Target, a bacterial dienelactone hydrolase domain-containing protein: MFKLGILFLTTLCYLSSGALSRAADPDFRSIKADLKVPPLVEENIGPGIRTKIRSAQYQNEIYHVLYLPKDWKPHKKFPVIVEYSGNGPYHDRNGDISTGLVEGSKLGYGLSGGVGYIWLCLPYLNSKGTENVRKWWGDAPNYDPIPTVEYCKRTVKSVCHKFGGDQERIILCGFSRGAIACNFIGLYDDEISKLWAGFIPYSHYDGVKKWVYPGSDRVSAIKRMSRLAGRPQLILSESFKSNQLTKKYIKSSAGNGQFTFMETGFRNHNDEWVLRPSHTRKAARSWLEKIVSVP

Starting design, an 80-residue minibinder: NKEYYELLEMLPDLFEMLEYGDAEDPVFQRKAARFMRRLERFMRRDMTRRQKRRLMRIFERFAETGDQDEFVDQMLRLMA

This is the structural model for those sequences.
Amino acid sequence: MFKLGILFLTTLCYLSSGALSRAADPDFRSIKADLKVPPLVEENIGPGIRTKIRSAQYQNEIYHVLYLPKDWKPHKKFPVIVEYSGNGPYHDRNGDISTGLVEGSKLGYGLSGGVGYIWLCLPYLNSKGTENVRKWWGDAPNYDPIPTVEYCKRTVKSVCHKFGGDQERIILCGFSRGAIACNFIGLYDDEISKLWAGFIPYSHYDGVKKWVYPGSDRVSAIKRMSRLAGRPQLILSESFKSNQLTKKYIKSSAGNGQFTFMETGFRNHNDEWVLRPSHTRKAARSWLEKIVSVP
Amino acid sequence: NKEYYELLEMLPDLFEMLEYGDAEDPVFQRKAARFMRRLERFMRRDMTRRQKRRLMRIFERFAETGDQDEFVDQMLRLMA
């Protein structure tokens, strides 16, 4: 067993120094933030307010986060950004942190600038459907996604009905685990797959890598992608190499979509870059505006 | 065995830290050491001699190929 520890660590060090090394891009912290995600409140829902919502339907610790844009008005329709968060807890010495909590999401706020979009951050649930989970979904080893999928279906419909979300203009986005969730959750079955006008996975893509949950394999992921039905995806990554792997996967799977690829321009595995001006943030916002302005 | 599969959840984090960081990160080194200690404890308590031999082959193959997807897949199958 001492031998296995040496073998494992030696292999990981080799992969870090040779096969997986990439040229450093700048840290986004070199750019001053021009946006700050609003503080989370529990009692008030209104324009420019970010609210933690516990559903009365659930006798449990489930919650989601709703943000109404600063220009929100009753009886007006708005496009909706639905977001799934990354795994957590995670941190590295570069100060890149992911909590795995629904309130840790930032991508949809940076993409909208807090104006013109309802921003709905959704939880992943345990297998019993009784609480939010910080890693993947469900419980090991089966990682049952059904409670998560069903919560999404109900909550998106509720937001559209109660707050004027436009069912024709819903964009699904996410970072890391949330990028995987764009297809894994968002295309899980025929019903949920029809909710979305477009997708913004940042920093992973369902089917590209093997993960610990069932159905992470390419055969399973291709079945989900068959429900994409020609719709657009903006695929963001920290690196050109990572985007090339995703391009290769999509080409080999004959995926039926409109795929746009962008690199963030930053080395960070962290969605906080979106709170700062950058070429890629501007380009991503332009892509989003194009998608939501098509009738 | 739920404990084994929860232990395997450390592998995605380790591989992410290598992709976006480096092996000299003290957080990475502590997590890698913790993974191996927990795996060793699990081996002593819950693996047959045959499973221990398969585990050794999985690690040797990983050292030879560097194939992370194969490593994860084989580790998941070990106790299935």
């Amino acid at each position: 067993m001492f031998k296995l520890g040496i073998l494992f660590l030696t292999t990981l060090c080799y992969l870090s120094s040779g096969a997986l090394s990439r040229a450093a891009d700048p840290d986004f912290r070199s750019i001053k933030a021009d946006l700050k995600v609003p503080p989370l409140v529990e009692e008030n829902i209104g324009p420019g307010i970010r609210t933690k919502i516990r559903s009365a339907q659930y006798q449990n610790e489930i919650y989601h986060v709703l943000y109404l844009p600063k220009d929100w008005k009753p009886h007006k329709k708005f496009p909706v950004i639905v977001e799934y968060s990354g795994n957590g807890p995670y941190h590295d010495r570069n100060g890149d942190i992911s909590t795995g909590l629904v309130e840790g999401s930032k991508l949809g706020y940076g993409l909208s600038g807090g104006v013109g979009y309802i921003w709905l951050c959704l939880p992943y649930l345990n297998s019993k459907g009784t609480e939010n989970v910080r890693k993947w979904w469900g419980d090991a080893p089966n990682y049952d996604p059904i409670p998560t999928v069903e919560y999404c279906k109900r909550t998106v419909k509720s937001v559209c009905h109660k707050f004027g979300g436009d069912q024709e203009r819903i964009i699904l986005c996410g970072f890391s685990r949330g990028a995987i969730a764009c297809n894994f959750i968002g295309l899980y079955d025929d019903e949920i797959s029809k909710l979305w006008a477009g997708f913004i996975p940042y920093s992973h893509y369902d089917g590209v890598k093997k993960w610990v949950y069932p159905g992470s394999d390419r055969v399973s992921a291709i079945k989900r992608m068959s429900r994409l039905a020609g719709r657009p995806q903006l695929i963001l990554s920290e690196s050109f190499k990572s985007n090339q792997l995703t391009k290769k996967y999509i080409k080999s799977s004959a995926g039926n979509g409109q795929f746009t690829f962008m690199e963030t321009g930053f080395r960070n595995h962290n969605d906080e870059w979106v709170l700062r001006p950058s070429h890629t943030r501007k380009a991503a916002r332009s892509w989003l505006e194009k998608i939501v302005s098509v009738p | 065995n739920k404990e084994y599969y929860e232990l395997l959840e450390m592998l995605p984090d380790l591989f992410e830290m290598l992709e976006y960081g480096d092996a000299e990160d003290p957080v990475f080194q502590r997590k890698a050491a913790r993974f191996m200690r927990r795996l060793e404890r699990f081996m002593r308590r819950d693996m047959t001699r045959r499973q221990k031999r398969r585990l050794m082959r999985i690690f040797e193959r990983f050292a030879e190929t560097g194939d992370q997807d194969e490593f994860v897949d084989q580790m998941l199958r070990l106790m299935a």

The site includes the target's hydrophobic N-terminal helix (L4, L7, F8, L12), a strand and loop at Y90 to R93, and loops carrying K135, W136, Y143, H204, K209 to V212 and H269. Binder helix 1 runs across those loops, helices 2 and 3 meet the N-terminal helix, and helix 4 lies by target K210. All structures and binding effects here are model predictions, so experiments could tell a different story.

The first variant, P12R with E16R, is predicted to bind much more weakly than the starting design. In binder helix 1, P12 rests against target W136, W211 and V212, and E16 hydrogen bonds to target H204 and H269. The variant cannot be placed reliably, so its contacts are unknown. Bulky positive side chains may be a poor match for a surface that already carries lysines.

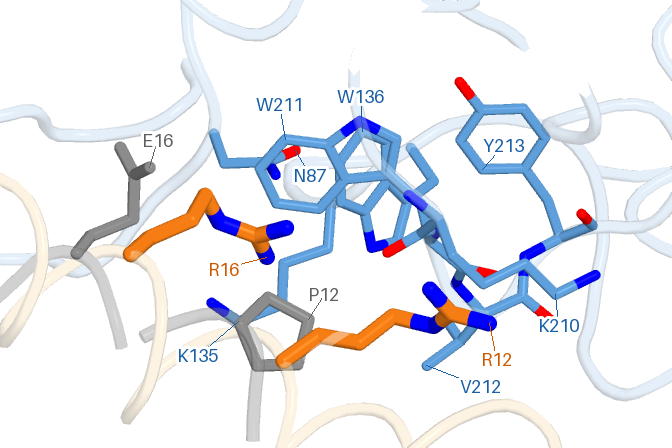
P12R and E16R laid onto the earlier pose near target W136, W211 and V212, with old side chains gray, new ones orange and target residues blue. Throughout, dashed lines are the polar contacts of just the one model drawn; the discussion ignores those that don't recur across predictions.

With F15R, P26K and F59L, predicted affinity falls sharply, and again no dependable pose emerges. Originally, binder F15 in helix 1 covers target L12, F59 in helix 3 covers target L4 and F8, and P26 in helix 2 only grazes target R93. Putting a charge on that greasy helix while shrinking another hydrophobic contact is a plausible cause.

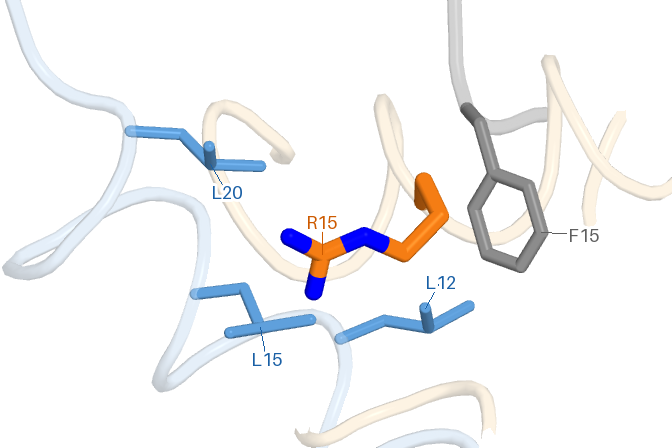
F15R laid onto the earlier pose beside target L12, L15 and L20.

P12Q, V27I and R57E together are predicted to bind more tightly, and this variant becomes the current lead. Binder Q12 gives up proline's contact with target W136 but stays against W211 and hydrogen bonds to the backbone of K210 and V212. A neutral amide suits exposed backbone because it can both donate and accept hydrogen bonds. In helix 2, I27 extends valine's contact with target H91 to D92, while position 57 in helix 3 makes no lasting contact either way. Q12 looks the likeliest contributor, though it is not tested alone.

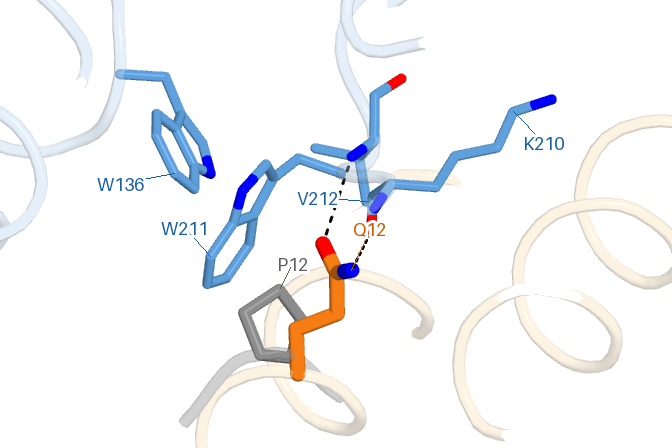
P12Q among target W136, K210, W211 and V212.

Pairing Q12W with F59H is predicted to be harmful. Binder W12 still touches target W211 but loses glutamine's backbone hydrogen bonds. H59 leaves target L4, keeps F8, and sits against L7 and T11, hydrogen bonding to both. Those new bonds seem not to repay what is lost at the two positions.

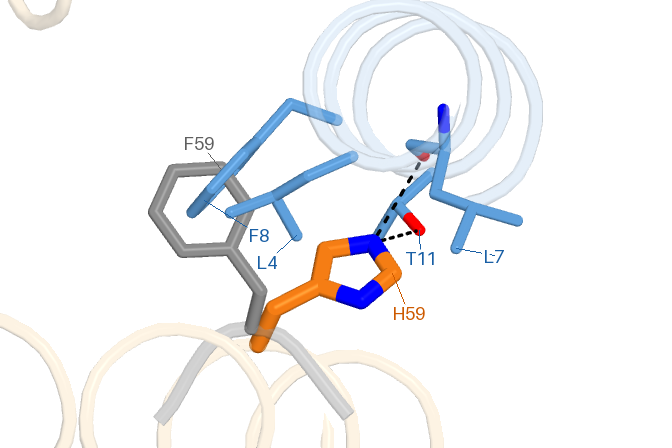
F59H with target L4, L7, F8 and T11.

Predicted affinity rises with F59W and D69N, which join the current lead. The larger ring of binder W59 retains target L4 and F8 and adds L7, although binder F62 and F71 come off F8 and A63 comes off L7. In helix 4, D69 only skims target K209, whereas N69 lies against K209 and K210 and hydrogen bonds to the backbone of V208 and K210. Unlike aspartate, asparagine can donate to backbone carbonyls. Either change, or both, could explain the gain.

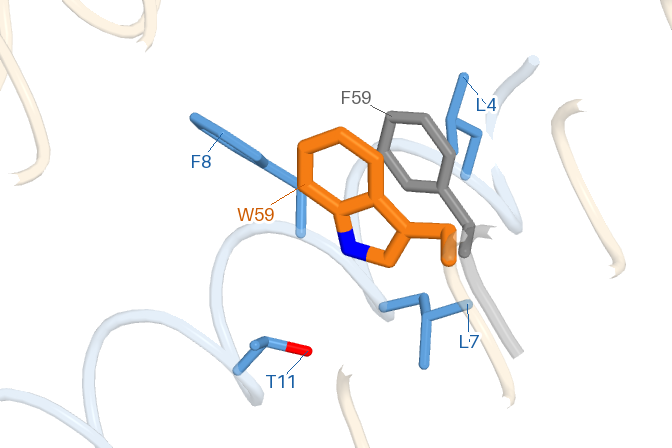
F59W with target L4, L7, F8 and T11.

The variant carrying D22W, M36V and F62Y is predicted to bind more weakly. In the binder's loop after helix 1, position 22 trades a salt bridge with target R93 for contact with Y90 and D92. In helix 2, the short V36 no longer reaches target L4 and F8 as methionine does, and in helix 3, position 62 shifts from target T11 to L15. The lost charge pair and hydrophobic cover probably outweigh new hydrogen bonds from binder Y20 to target H204 and H269.

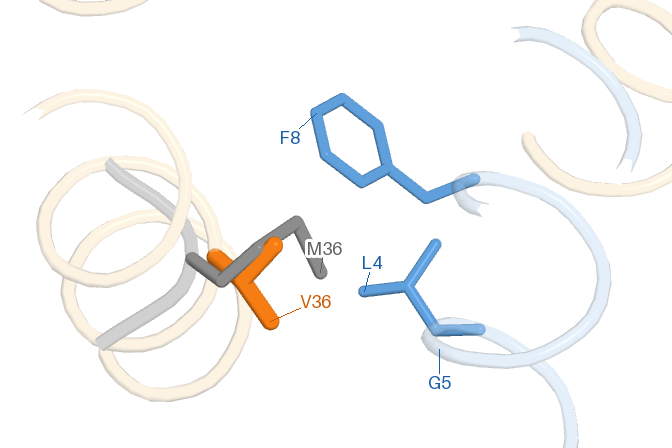
M36V near target L4, G5 and F8.

Q68E and L76V, both in helix 4, are predicted to be harmless, and the current lead stays. Binder position 68 goes from no stable contact to brushing target L15 and K209. V76 touches target V212 as leucine does, so a smaller hydrophobic side chain appears sufficient.

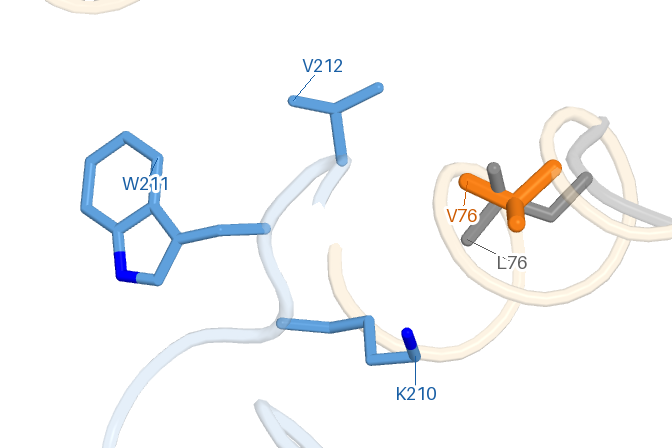
L76V beside target K210, W211 and V212.

Combining Y5R, E40A and N69S lowers predicted affinity. In helix 1, binder R5 keeps target P141 and Y143, loses A140 and gains a hydrogen bond to the V212 backbone. In helix 2, A40 touches target M1 as glutamate does. S69 holds on to target K210 but loses K209 and the bond to the V208 backbone, which suggests serine is too short to do asparagine's job, though R5 may share the blame.

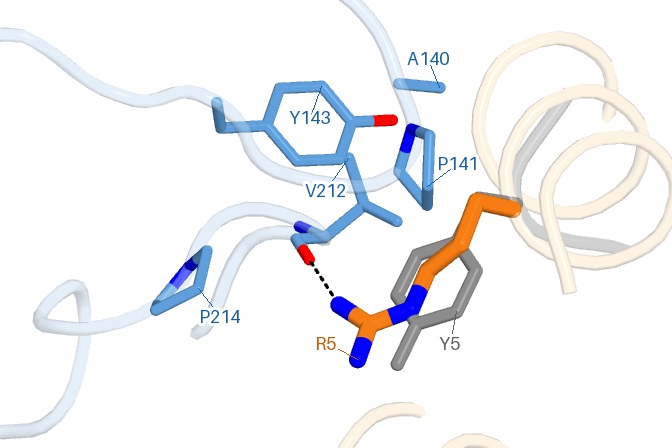
Y5R near target A140, P141, Y143 and V212.

Weaker binding is also predicted for E16W, A23I and A32V. Binder E16 hydrogen bonds to target H204, touches W211 and forms a salt bridge with K209. W16 hydrogen bonds to H204 and H269 and lies against Y90, but gives up W211 and the salt bridge. The two alanines have only glancing contacts, while I23 in the loop reaches target L12 and C13, and V32 in helix 2 reaches F8 and L12. The extra packing does not rescue the variant, perhaps because the acid at 16 matters more.

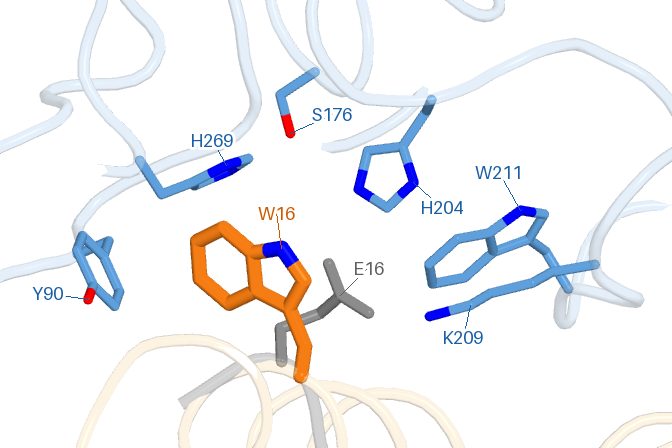
E16W among target Y90, H204, K209, W211 and H269.

Predicted affinity holds about level with E40M and L55F, so neither is kept. Binder M40 meets target M1 just as glutamate does. In helix 3, L55 has no regular partner and F55 only grazes target L4. Added hydrophobicity seems to buy little at this edge.

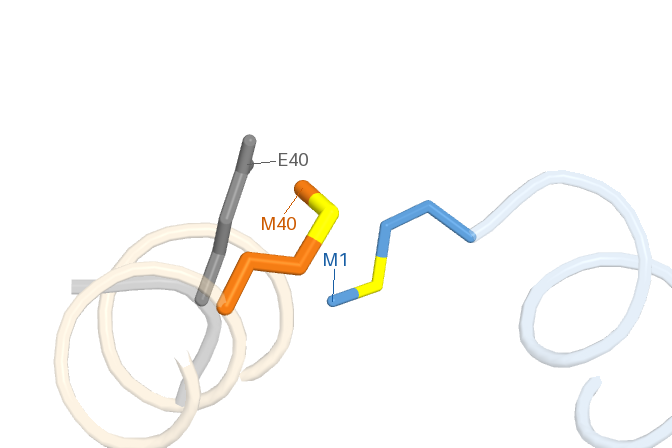
E40M next to target M1.

L18N, E19I and F35K together are predicted to be very harmful. In helix 1, binder N18 still touches target L12 and turns leucine's contact with S16 into a hydrogen bond. Position 19 remains marginal, brushing target R22 and K209 instead of A19 and K209. In helix 2, K35 loses phenylalanine's contact with target F8, and binder D25 and I27 also let go of target H91 to R93. Polar side chains facing the hydrophobic helix are the likely problem.

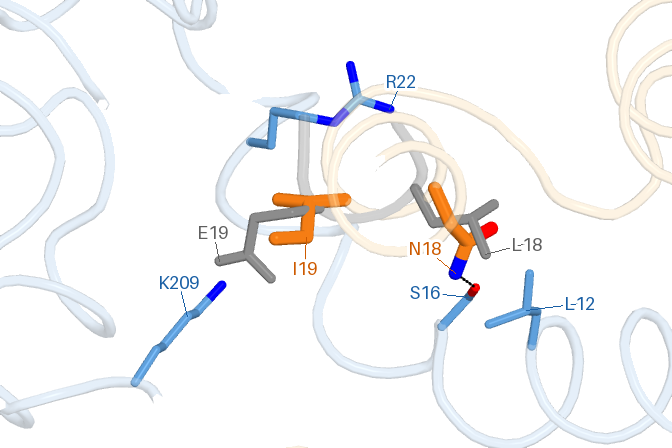
L18N and E19I near target L12, S16, R22 and K209.

For L11N with L76I, the prediction is far weaker binding. In helix 1, binder L11 only skims target F8, while N11 touches L12. I76 leaves target V212 and just reaches I6, and binder Q12 loses its bond to the V212 backbone. These contacts don't readily explain so large a drop. Since valine is tolerated at 76, I suspect N11 disturbs the binder's own hydrophobic core.

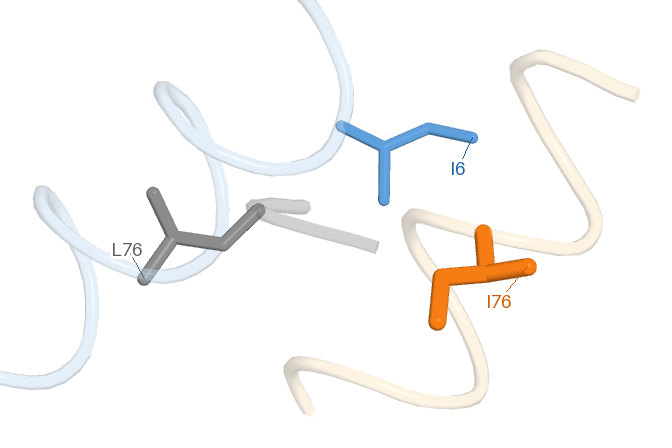
L76I near target I6, with the old binder laid onto the new pose.

M43F plus E60F is predicted to bind about as well as the current lead and is not carried forward. Binder position 43 in helix 2 touches target L4 before and after, and position 60 in helix 3 likewise stays on L7. The rings find no new partners, which fits the flat result.

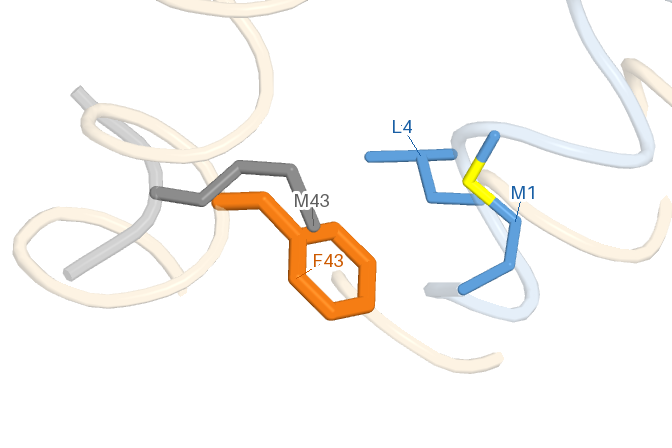
M43F beside target M1 and L4.

Predicted affinity drops steeply with E9R, Q12H and D22N. In helix 1, binder E9 lies against target K135, W136, Y143 and V212 and hydrogen bonds to Y143. R9 retains only K135, bringing like charges together. H12 keeps target W211 but not the backbone hydrogen bonds, and N22 loses the salt bridge to target R93. Each change removes a polar interaction, so the cost may well be shared.

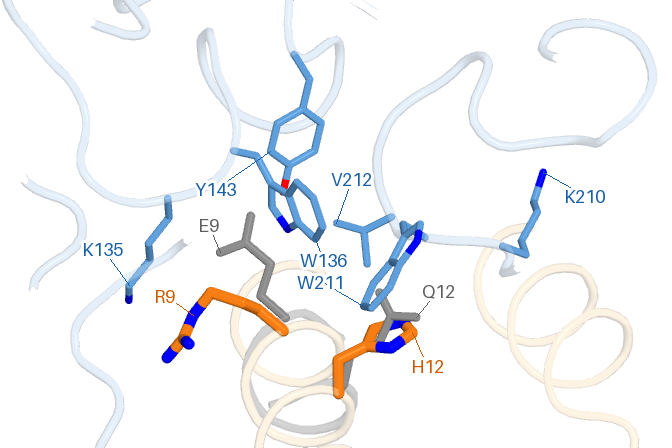
E9R and Q12H near target K135, W136, Y143 and K210 to V212.

Y5L, E9Y and A32M leave predicted affinity essentially unchanged. Binder L5 keeps target A140 and P141 but not Y143. Y9 lies against target N87, K135 and W136 without the Y143 hydrogen bond, and binder D13 loses its salt bridge to K135. M32 goes beyond alanine's slight touch to cover target F8 and L12, possibly offsetting those losses. Position 9 evidently need not be acidic, at least in this combination.

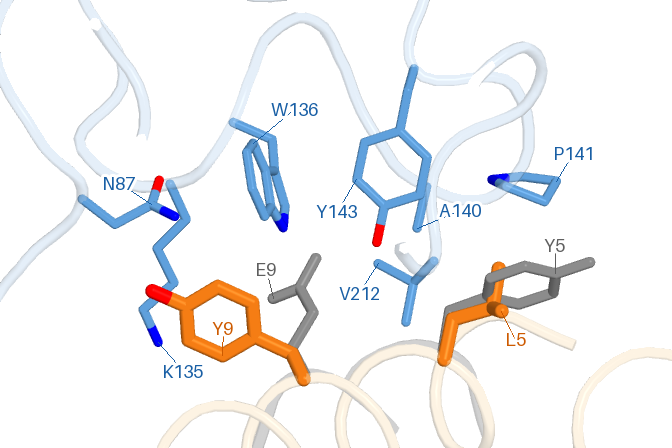
E9Y and Y5L near target N87, K135, W136, A140, P141 and Y143.

The best design overall carries P12Q, V27I, R57E, F59W and D69N. It has a confidently modelled interface and is predicted to bind much more tightly than the starting design.

Its sequence: NKEYYELLEMLQDLFEMLEYGDAEDPIFQRKAARFMRRLERFMRRDMTRRQKRRLMEIWERFAETGDQNEFVDQMLRLMA

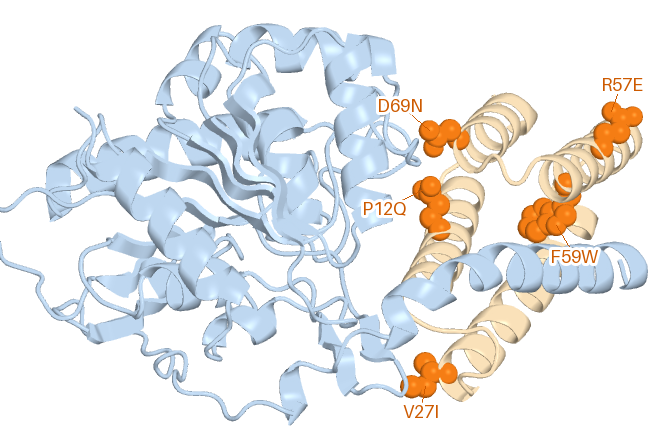
The final complex, with the target pale blue, the binder pale orange and side chains that differ from the start as orange spheres.

For this target, the predictions favor hydrophobic cover over the N-terminal helix: binder W59 on target L4, L7 and F8, supported by F35 and M36, with F15 and L18 on target L12. Along the target's V208 to V212 loop, they favor amides that reach the backbone, namely binder Q12 and N69. They also favor acids at binder 16 and 22, paired with target K209 and R93. Binder positions 40, 43, 55, 60 and 68 look tolerant, and 76 accepts valine.

The things to avoid are positive charge at binder 9, 12 or 16, rings in place of Q12, and polar or smaller replacements for the main hydrophobic contacts or for L11. Every variant combines several changes, so these preferences for individual positions remain inferences.